Interviewer: What is the target, and where does the antibody sit on it?

Designer: It is a colicin E3-like ribonuclease domain-containing protein from bdelloid rotifers, possibly just one domain. The site spans strands, loops and a little helix, mixing lysine-rich stretches with acidic and hydrophobic patches. Every structure and binding outcome here is computed, not measured.

Interviewer: The target sequence is: MQPSESAVWTKLKPWRGAVKRDDAGDLYQWDYTHGDIEVYNSRGEHKGCIDPTTGAKTKPPVKGRKITV

The starting Fv, numbered sequentially along each chain, is: VH: QVQLQESGPGLVKPSETLSLTCTVSGGLSLLDYWSWIRQPPGKGLEWIGYILIYVGTNYNPSLKSRVTISVDTAKNQFSLNLNSVTAADTAVYYCARIVLLLSPDSDDPDDIPVWGQGTPVTVSS VL: DIVMTQSPLSLPVTPGEPASMSCRSSQSLVFSGGYTLLDWYLQKPGQSPQLLIYLASNRASGVSDRFSGSGSGTNFTLKISRVEAEDVGVYYCMQTLQAPFTFGPGTKVDIK

Co-folded model of the target and the binder:
Amino acid sequence: MQPSESAVWTKLKPWRGAVKRDDAGDLYQWDYTHGDIEVYNSRGEHKGCIDPTTGAKTKPPVKGRKITV
Amino acid sequence: QVQLQESGPGLVKPSETLSLTCTVSGGLSLLDYWSWIRQPPGKGLEWIGYILIYVGTNYNPSLKSRVTISVDTAKNQFSLNLNSVTAADTAVYYCARIVLLLSPDSDDPDDIPVWGQGTPVTVSS
Amino acid sequence: DIVMTQSPLSLPVTPGEPASMSCRSSQSLVFSGGYTLLDWYLQKPGQSPQLLIYLASNRASGVSDRFSGSGSGTNFTLKISRVEAEDVGVYYCMQTLQAPFTFGPGTKVDIK
């Protein structure tokens, strides 16, 4: 699936480079390797992954995984 | 922090539609189950349904034929309509943010479930 | 539907003493990676439910360390190490693994 085909991904707002955000400040990064969306909170702490079509959880959070905010 | 506030009429006549609105401070996350829950007097909690923004709704099968949950992202609101009410629908109604993904590393209040204060609704002639 | 049960339904307590209550689900609440989607709420008299424990064992921000949750799979326990008068209310467990989200019937904690 391409990012442009995802209803979840296409509704997200630009933020920094390849990372998008929603109105509550959660951060989203497309995972080209697994075909899902990595999710982080506004402080960059990992929340897990979601399916780009259904929004369902696909992977649990990984302790200590972060992105720079 | 995120706060939720229910609004709507406290008295509804039998056979009419119960309409409630939840106003959310701090924006509507795509990943939250924006939910309605109710509690009849002296009884336990019953989940009514949720909306996942841009994805869709899911309703308790016991109420599915009568319930609609909708969202107005411009107003940061989501709403409940429950058709054809009876006395059995008398309850306190809560809106709530139920979090889809919780980070084990986070103690951020915005990463935990939040409930409104509740609004009592009586169905009476 | 996932059926949630709780015991006891009524739990009279003495201030200063420990208390314990259980919650049971009709199916496993374990999500991938070992995370268990079981939350505990306290509803104090006249108030909305307030989150105490999430993911079976994590205390919510601001919750006293007197509260602890444990369990995995289908059997869960909430413990209060030393009961205080402010702990009076109804304790509900809730699963969010799958819709319909369901609550246990509650354990009512009251002072003897």

Tighter or looser binding after VH Pro104Ser + VL Ser32Leu?

Designer: Neither, in the prediction. In CDR-H3, Ser104 trades proline's contact with target Pro61 for a backbone hydrogen bond to His46, while VL Leu32 settles against target Pro60. The starting design remains the current lead.

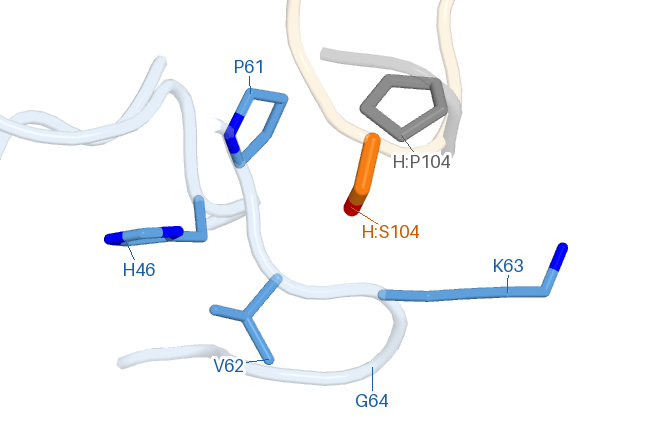
VH Pro104Ser near target His46, Pro61 and Lys63, with the old side chain gray, the new one orange and target residues blue. Only one of the repeated predictions is pictured each time, with dashes for its possible hydrogen bonds; the discussion ignores those that don't recur across predictions.

Interviewer: Say we engineer in VH Tyr33Pro + Asp108Glu. Gain, loss, or no real change?

Designer: No real predicted change. Tyr33 only grazes target Lys57, so it has little to lose. Glu108 still rests against target Arg43 but lacks aspartate's salt bridge, suggesting that bridge is dispensable.

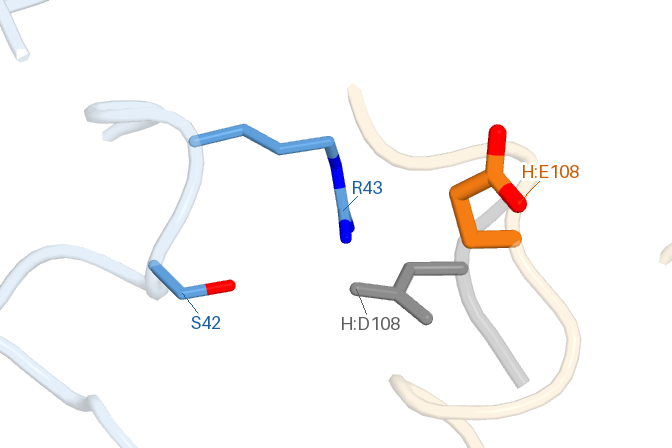
VH Asp108Glu beside target Ser42 and Arg43.

Interviewer: Does VH Ser106Asp leave affinity intact?

Designer: Yes, predicted affinity is intact. Serine's hydrogen bond to target Arg43 goes, and aspartate finds no steady partner. VH Asp111 gains a salt bridge to target Lys47, perhaps compensating.

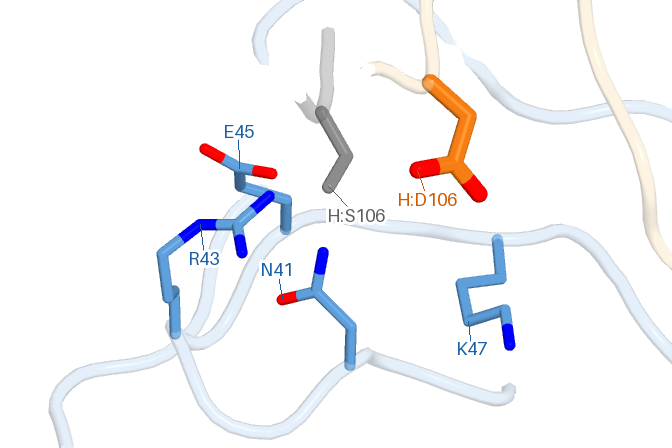
VH Ser106Asp near target Arg43, Glu45 and Lys47.

Interviewer: So if I introduce VL Ser32Pro, does binding go down?

Designer: No, it is predicted to hold steady. Both residues merely brush target Pro60 from CDR-L1.

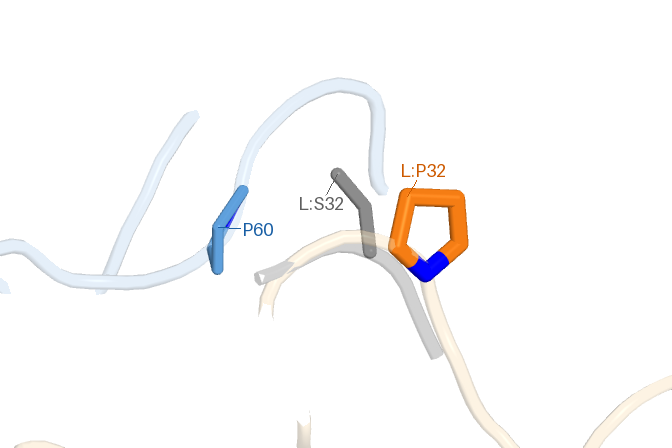
VL Ser32Pro beside target Pro60.

Interviewer: Which binds more tightly, the VH Gly27Tyr + Leu31Phe variant or the current lead?

Designer: Neither; they look equivalent in the models. In CDR-H1, Tyr27 reaches target Ala24, and the bulkier Phe31 leaves target Tyr28 and Ile50 for Val39, Lys47 and Lys57. The pose shifts and VH Leu30 loses its backbone hydrogen bond to target Asp22, so contacts are exchanged without evident profit.

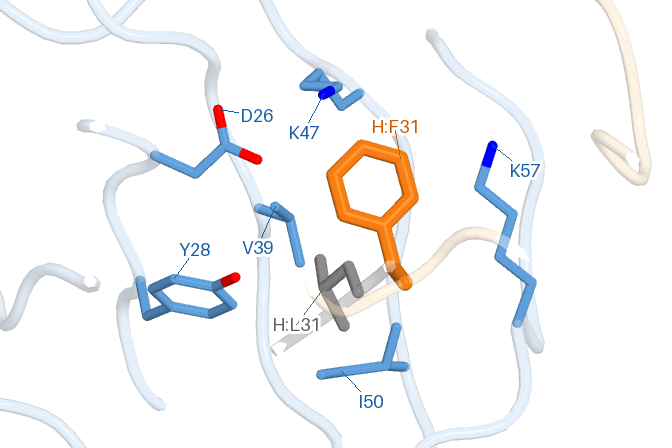
VH Leu31Phe among target Tyr28, Val39, Lys47, Ile50 and Lys57.

Interviewer: Tighter or looser after VH Leu101Tyr + Leu102Gln?

Designer: Neither, as computed. Leu101 nestles among target Val39, Lys47, Ile50 and Lys57. Tyrosine instead lies along Lys57, Lys59, Pro60 and Pro61, hydrogen bonding to the Lys59 backbone, apparently a fair exchange. Position 102 goes from marginal contact to nothing steady.

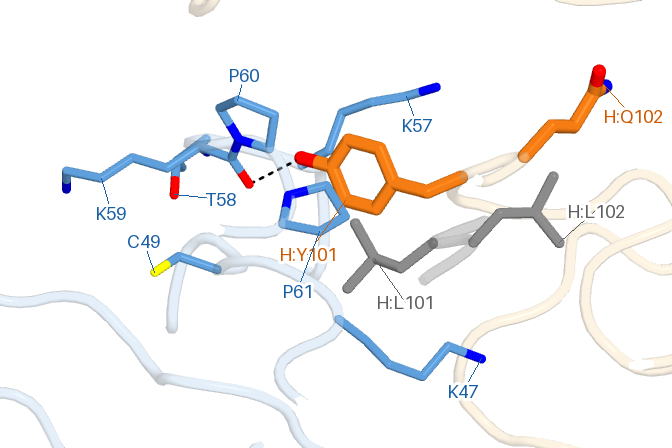
VH Leu101Tyr + Leu102Gln near target Lys47, Lys57, Lys59 and Pro61.

Interviewer: Gain, loss, or no real change with VH Tyr54Gly + Ser103Thr?

Designer: No real change is expected. Glycine gives up the ring's packing against target Lys11. Thr103 touches target Pro61, abandoning serine's contact with Lys47 and hydrogen bond to the His46 backbone. The bridge from VH Asp111 to target Lys47 appears again and may offset this.

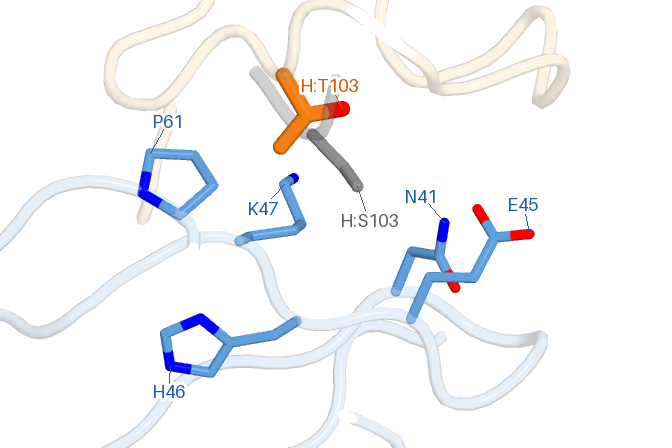
VH Ser103Thr near target His46, Lys47 and Pro61.

Interviewer: Does affinity survive VH Ser106Thr + Asp107Gly?

Designer: Yes, the prediction is about level. Position 106 again loses its hydrogen bond to target Arg43, and 107 has no steady contact either way. This stretch seems tolerant. None of these variants displaces the starting design.

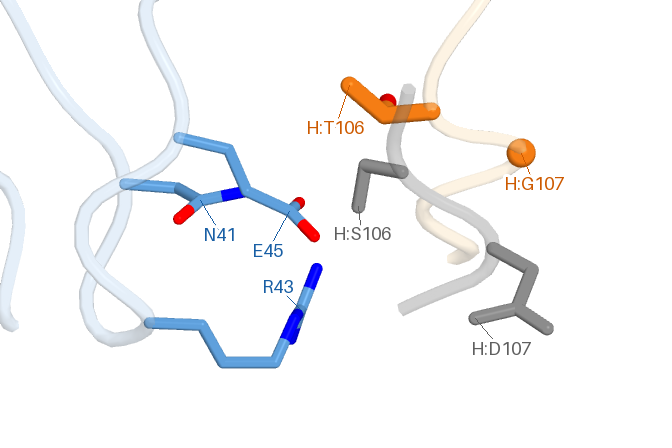
VH Ser106Thr + Asp107Gly near target Asn41, Arg43 and Glu45.

Interviewer: If I introduce VH Leu52Arg, does binding go down?

Designer: No, predicted binding rises greatly, and this becomes the current lead. Leucine in CDR-H2 has no steady contact, whereas the longer arginine lies against target Gly55 and hydrogen bonds to its backbone. Glycine leaves its backbone accessible, which plausibly suits a long donor. The gain comes despite VH Val55 leaving target Thr54 and VH Leu101 leaving target Ile50.

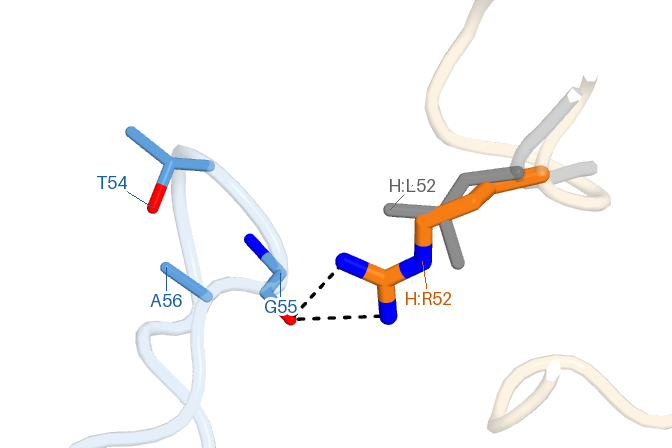
VH Leu52Arg beside target Thr54, Gly55 and Ala56.

Interviewer: Compare VH Ser29Val + VL Phe31Ala with the current lead. Which binds more tightly?

Designer: The current lead, by a wide predicted margin. The variant has no reliable placement on the target. Valine cannot make Ser29's hydrogen bonds to target Asp22 and Asp26, and alanine lacks the ring that covers target Lys57 and Thr58. Either loss, or both, could be responsible.

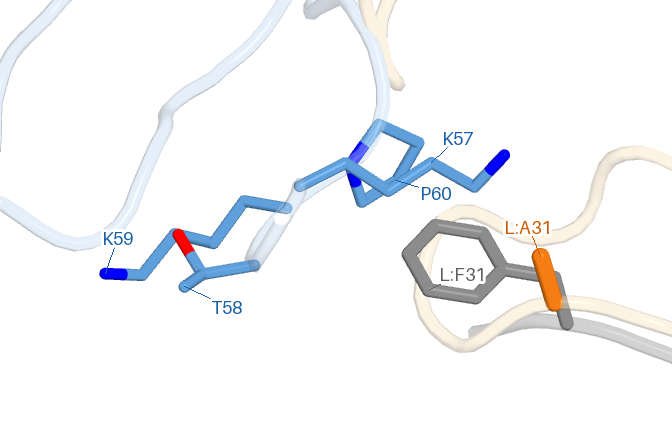
VL Phe31Ala laid onto the earlier design's pose, near target Lys57, Thr58, Lys59 and Pro60.

Interviewer: Tighter or looser after VH Arg52Leu + Ile112Gly?

Designer: Neither, the models say, so the current lead stays. The hydrogen bond to target Gly55 disappears, and position 112 has no steady contact before or after. But the pose shifts, with VH Leu31 and Tyr33 engaging target Lys57 and VH Val55 regaining target Thr54. That may compensate, so arginine's value seems to depend on context.

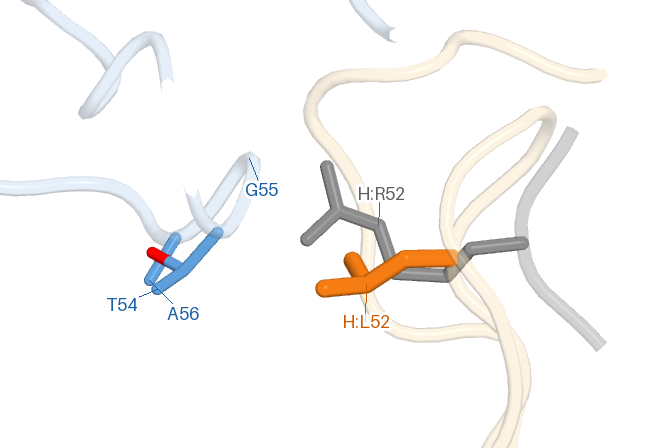
VH Arg52Leu beside target Thr54, Gly55 and Ala56.

Interviewer: Say we add VH Asp32Asn + VL Ser32Leu. Gain, loss, or no real change?

Designer: A predicted gain, and both are carried forward. VL Leu32 packs against target Thr58, which serine only skims, while VL Phe31 lets go of it. VH position 32 has no steady contact, though losing a charge could act indirectly. The leucine appeared in an earlier neutral pair, so neither change can claim the credit.

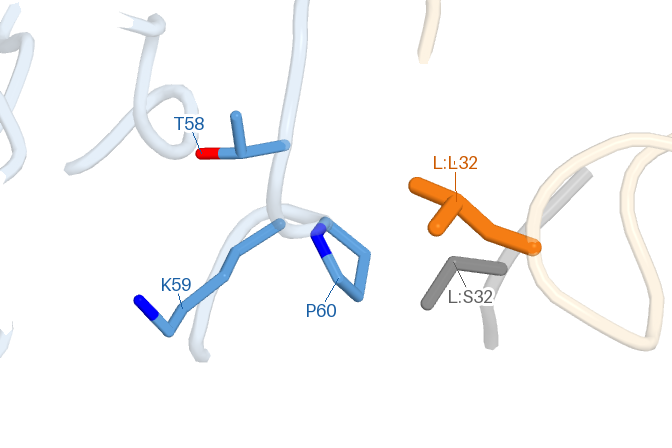
VL Ser32Leu near target Thr58, Lys59 and Pro60.

Interviewer: Does VH Leu101Ile + Asp108Glu leave affinity intact?

Designer: Predicted affinity actually increases, making this the current lead. Ile101 keeps target Lys47 and Lys57 but drops Val39 and Ile50. Glu108 loses aspartate's bonds to target Asn41 and Arg43, but also escapes the like charge of Glu45. Meanwhile VH Ser103 bonds to the target His46 backbone, and VH Pro104 meets target Pro61 and Lys63. Perhaps the loop sits better, though the contacts give no clear explanation.

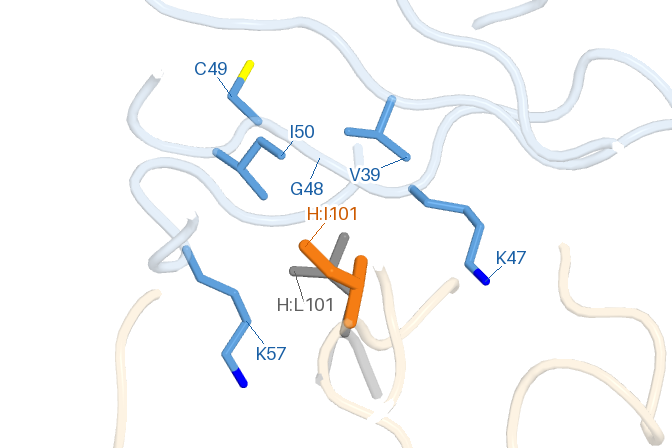
VH Leu101Ile among target Val39, Lys47, Ile50 and Lys57.

Interviewer: So if I introduce VH Arg52Ser + Tyr54Gln, does binding go down?

Designer: Yes, it drops sharply in the prediction, with no trustworthy pose. Serine is probably too short to reach target Gly55, and glutamine removes the ring lying against target Lys11 and Leu12. Each position tolerated replacement in another setting, so losing both contacts together may be the problem.

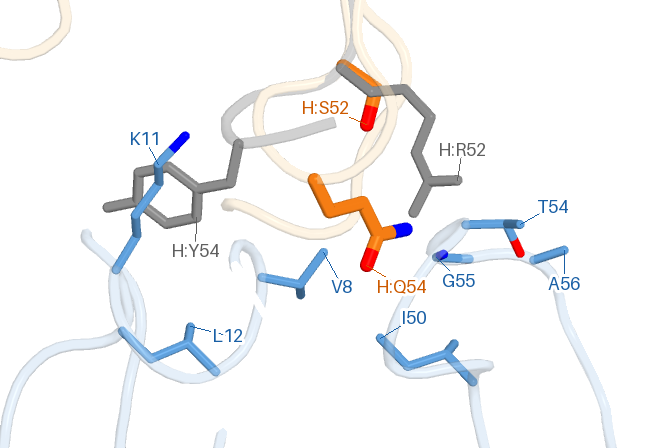
VH Arg52Ser + Tyr54Gln laid onto the earlier design's pose, near target Lys11, Leu12 and Gly55.

Interviewer: Which binds more tightly, VH Ser103Asp + Ile112Leu or the current lead?

Designer: The variant is predicted to, and it takes over. Asp103 replaces serine's hydrogen bond to the target His46 backbone with a salt bridge to Lys47, and packs against Lys47 and Pro61. Position 112 still has no steady contact. Charge pairing is the likelier explanation, though the changes are not separated.

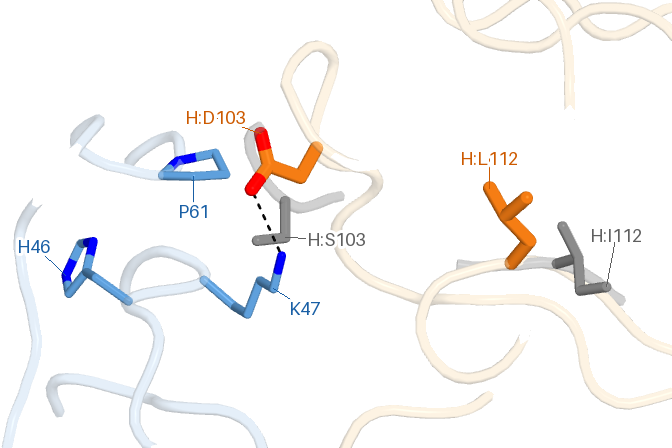
VH Ser103Asp + Ile112Leu, with target His46, Lys47 and Pro61.

Interviewer: Tighter or looser after VH Ile101Asp + VL Leu37Trp?

Designer: Looser, as modelled, so the current lead stays. Ile101 touches target Lys47, Gly48, Lys57 and Pro61, while aspartate keeps only Lys47, without a salt bridge. VH Leu100 also loses its backbone hydrogen bond to target Lys57, which VL Trp37, like leucine, hardly reaches. I suspect position 101 needs to cover the lysines' hydrocarbon stems, though tryptophan may share the blame.

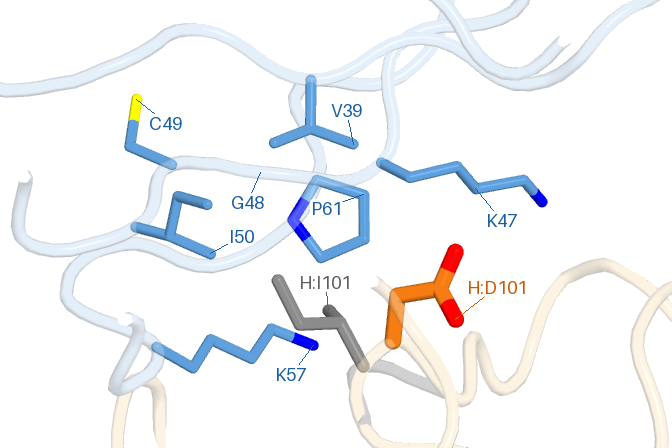
VH Ile101Asp near target Lys47, Gly48, Lys57 and Pro61.

Interviewer: Which design is best overall?

Designer: The one carrying VH Asp32Asn + Leu52Arg + Leu101Ile + Ser103Asp + Asp108Glu + Ile112Leu and VL Ser32Leu. It is predicted to bind far better than the start, with a confidently modelled interface.

Its sequence is: VH: QVQLQESGPGLVKPSETLSLTCTVSGGLSLLNYWSWIRQPPGKGLEWIGYIRIYVGTNYNPSLKSRVTISVDTAKNQFSLNLNSVTAADTAVYYCARIVLILDPDSDEPDDLPVWGQGTPVTVSS VL: DIVMTQSPLSLPVTPGEPASMSCRSSQSLVFLGGYTLLDWYLQKPGQSPQLLIYLASNRASGVSDRFSGSGSGTNFTLKISRVEAEDVGVYYCMQTLQAPFTFGPGTKVDIK

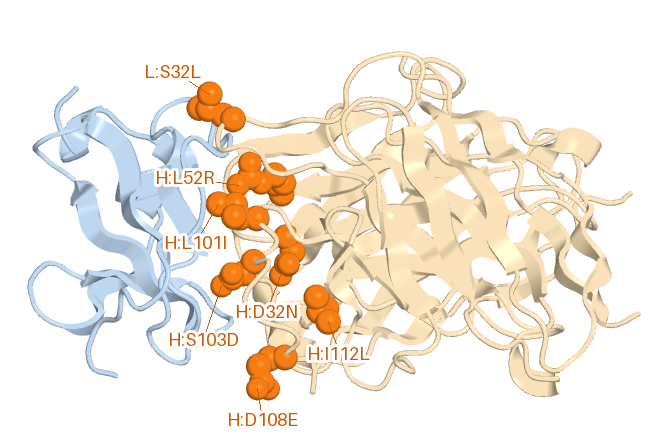
The whole final complex, with the target pale blue, the binder pale orange and side chains that differ from the start as orange spheres.

Interviewer: What does this target want from a binder?

Designer: The predictions favor a long hydrogen-bond donor at VH 52 for target Gly55, the only gain traced to a single change, with VH Tyr54 against target Lys11 and Leu12. They favor a small hydroxyl at VH 29 for target Asp22 and Asp26, hydrophobic side chains at VH 30 and 31 around target Tyr28, and rings at VL 31 and 35 over target Lys57, Pro60 and Pro61.

In CDR-H3, they favor hydrophobic residues at VH 100 and 101 against the target's lysine stems, with acids at VH 103 and 111 pairing with target Lys47 and, for 111, Arg43. VH 106 and 107 seem forgiving. Avoid stripping VH 29 and VL 31 together, shrinking VH 52 and 54 together, or combining an acid at VH 101 with tryptophan at VL 37.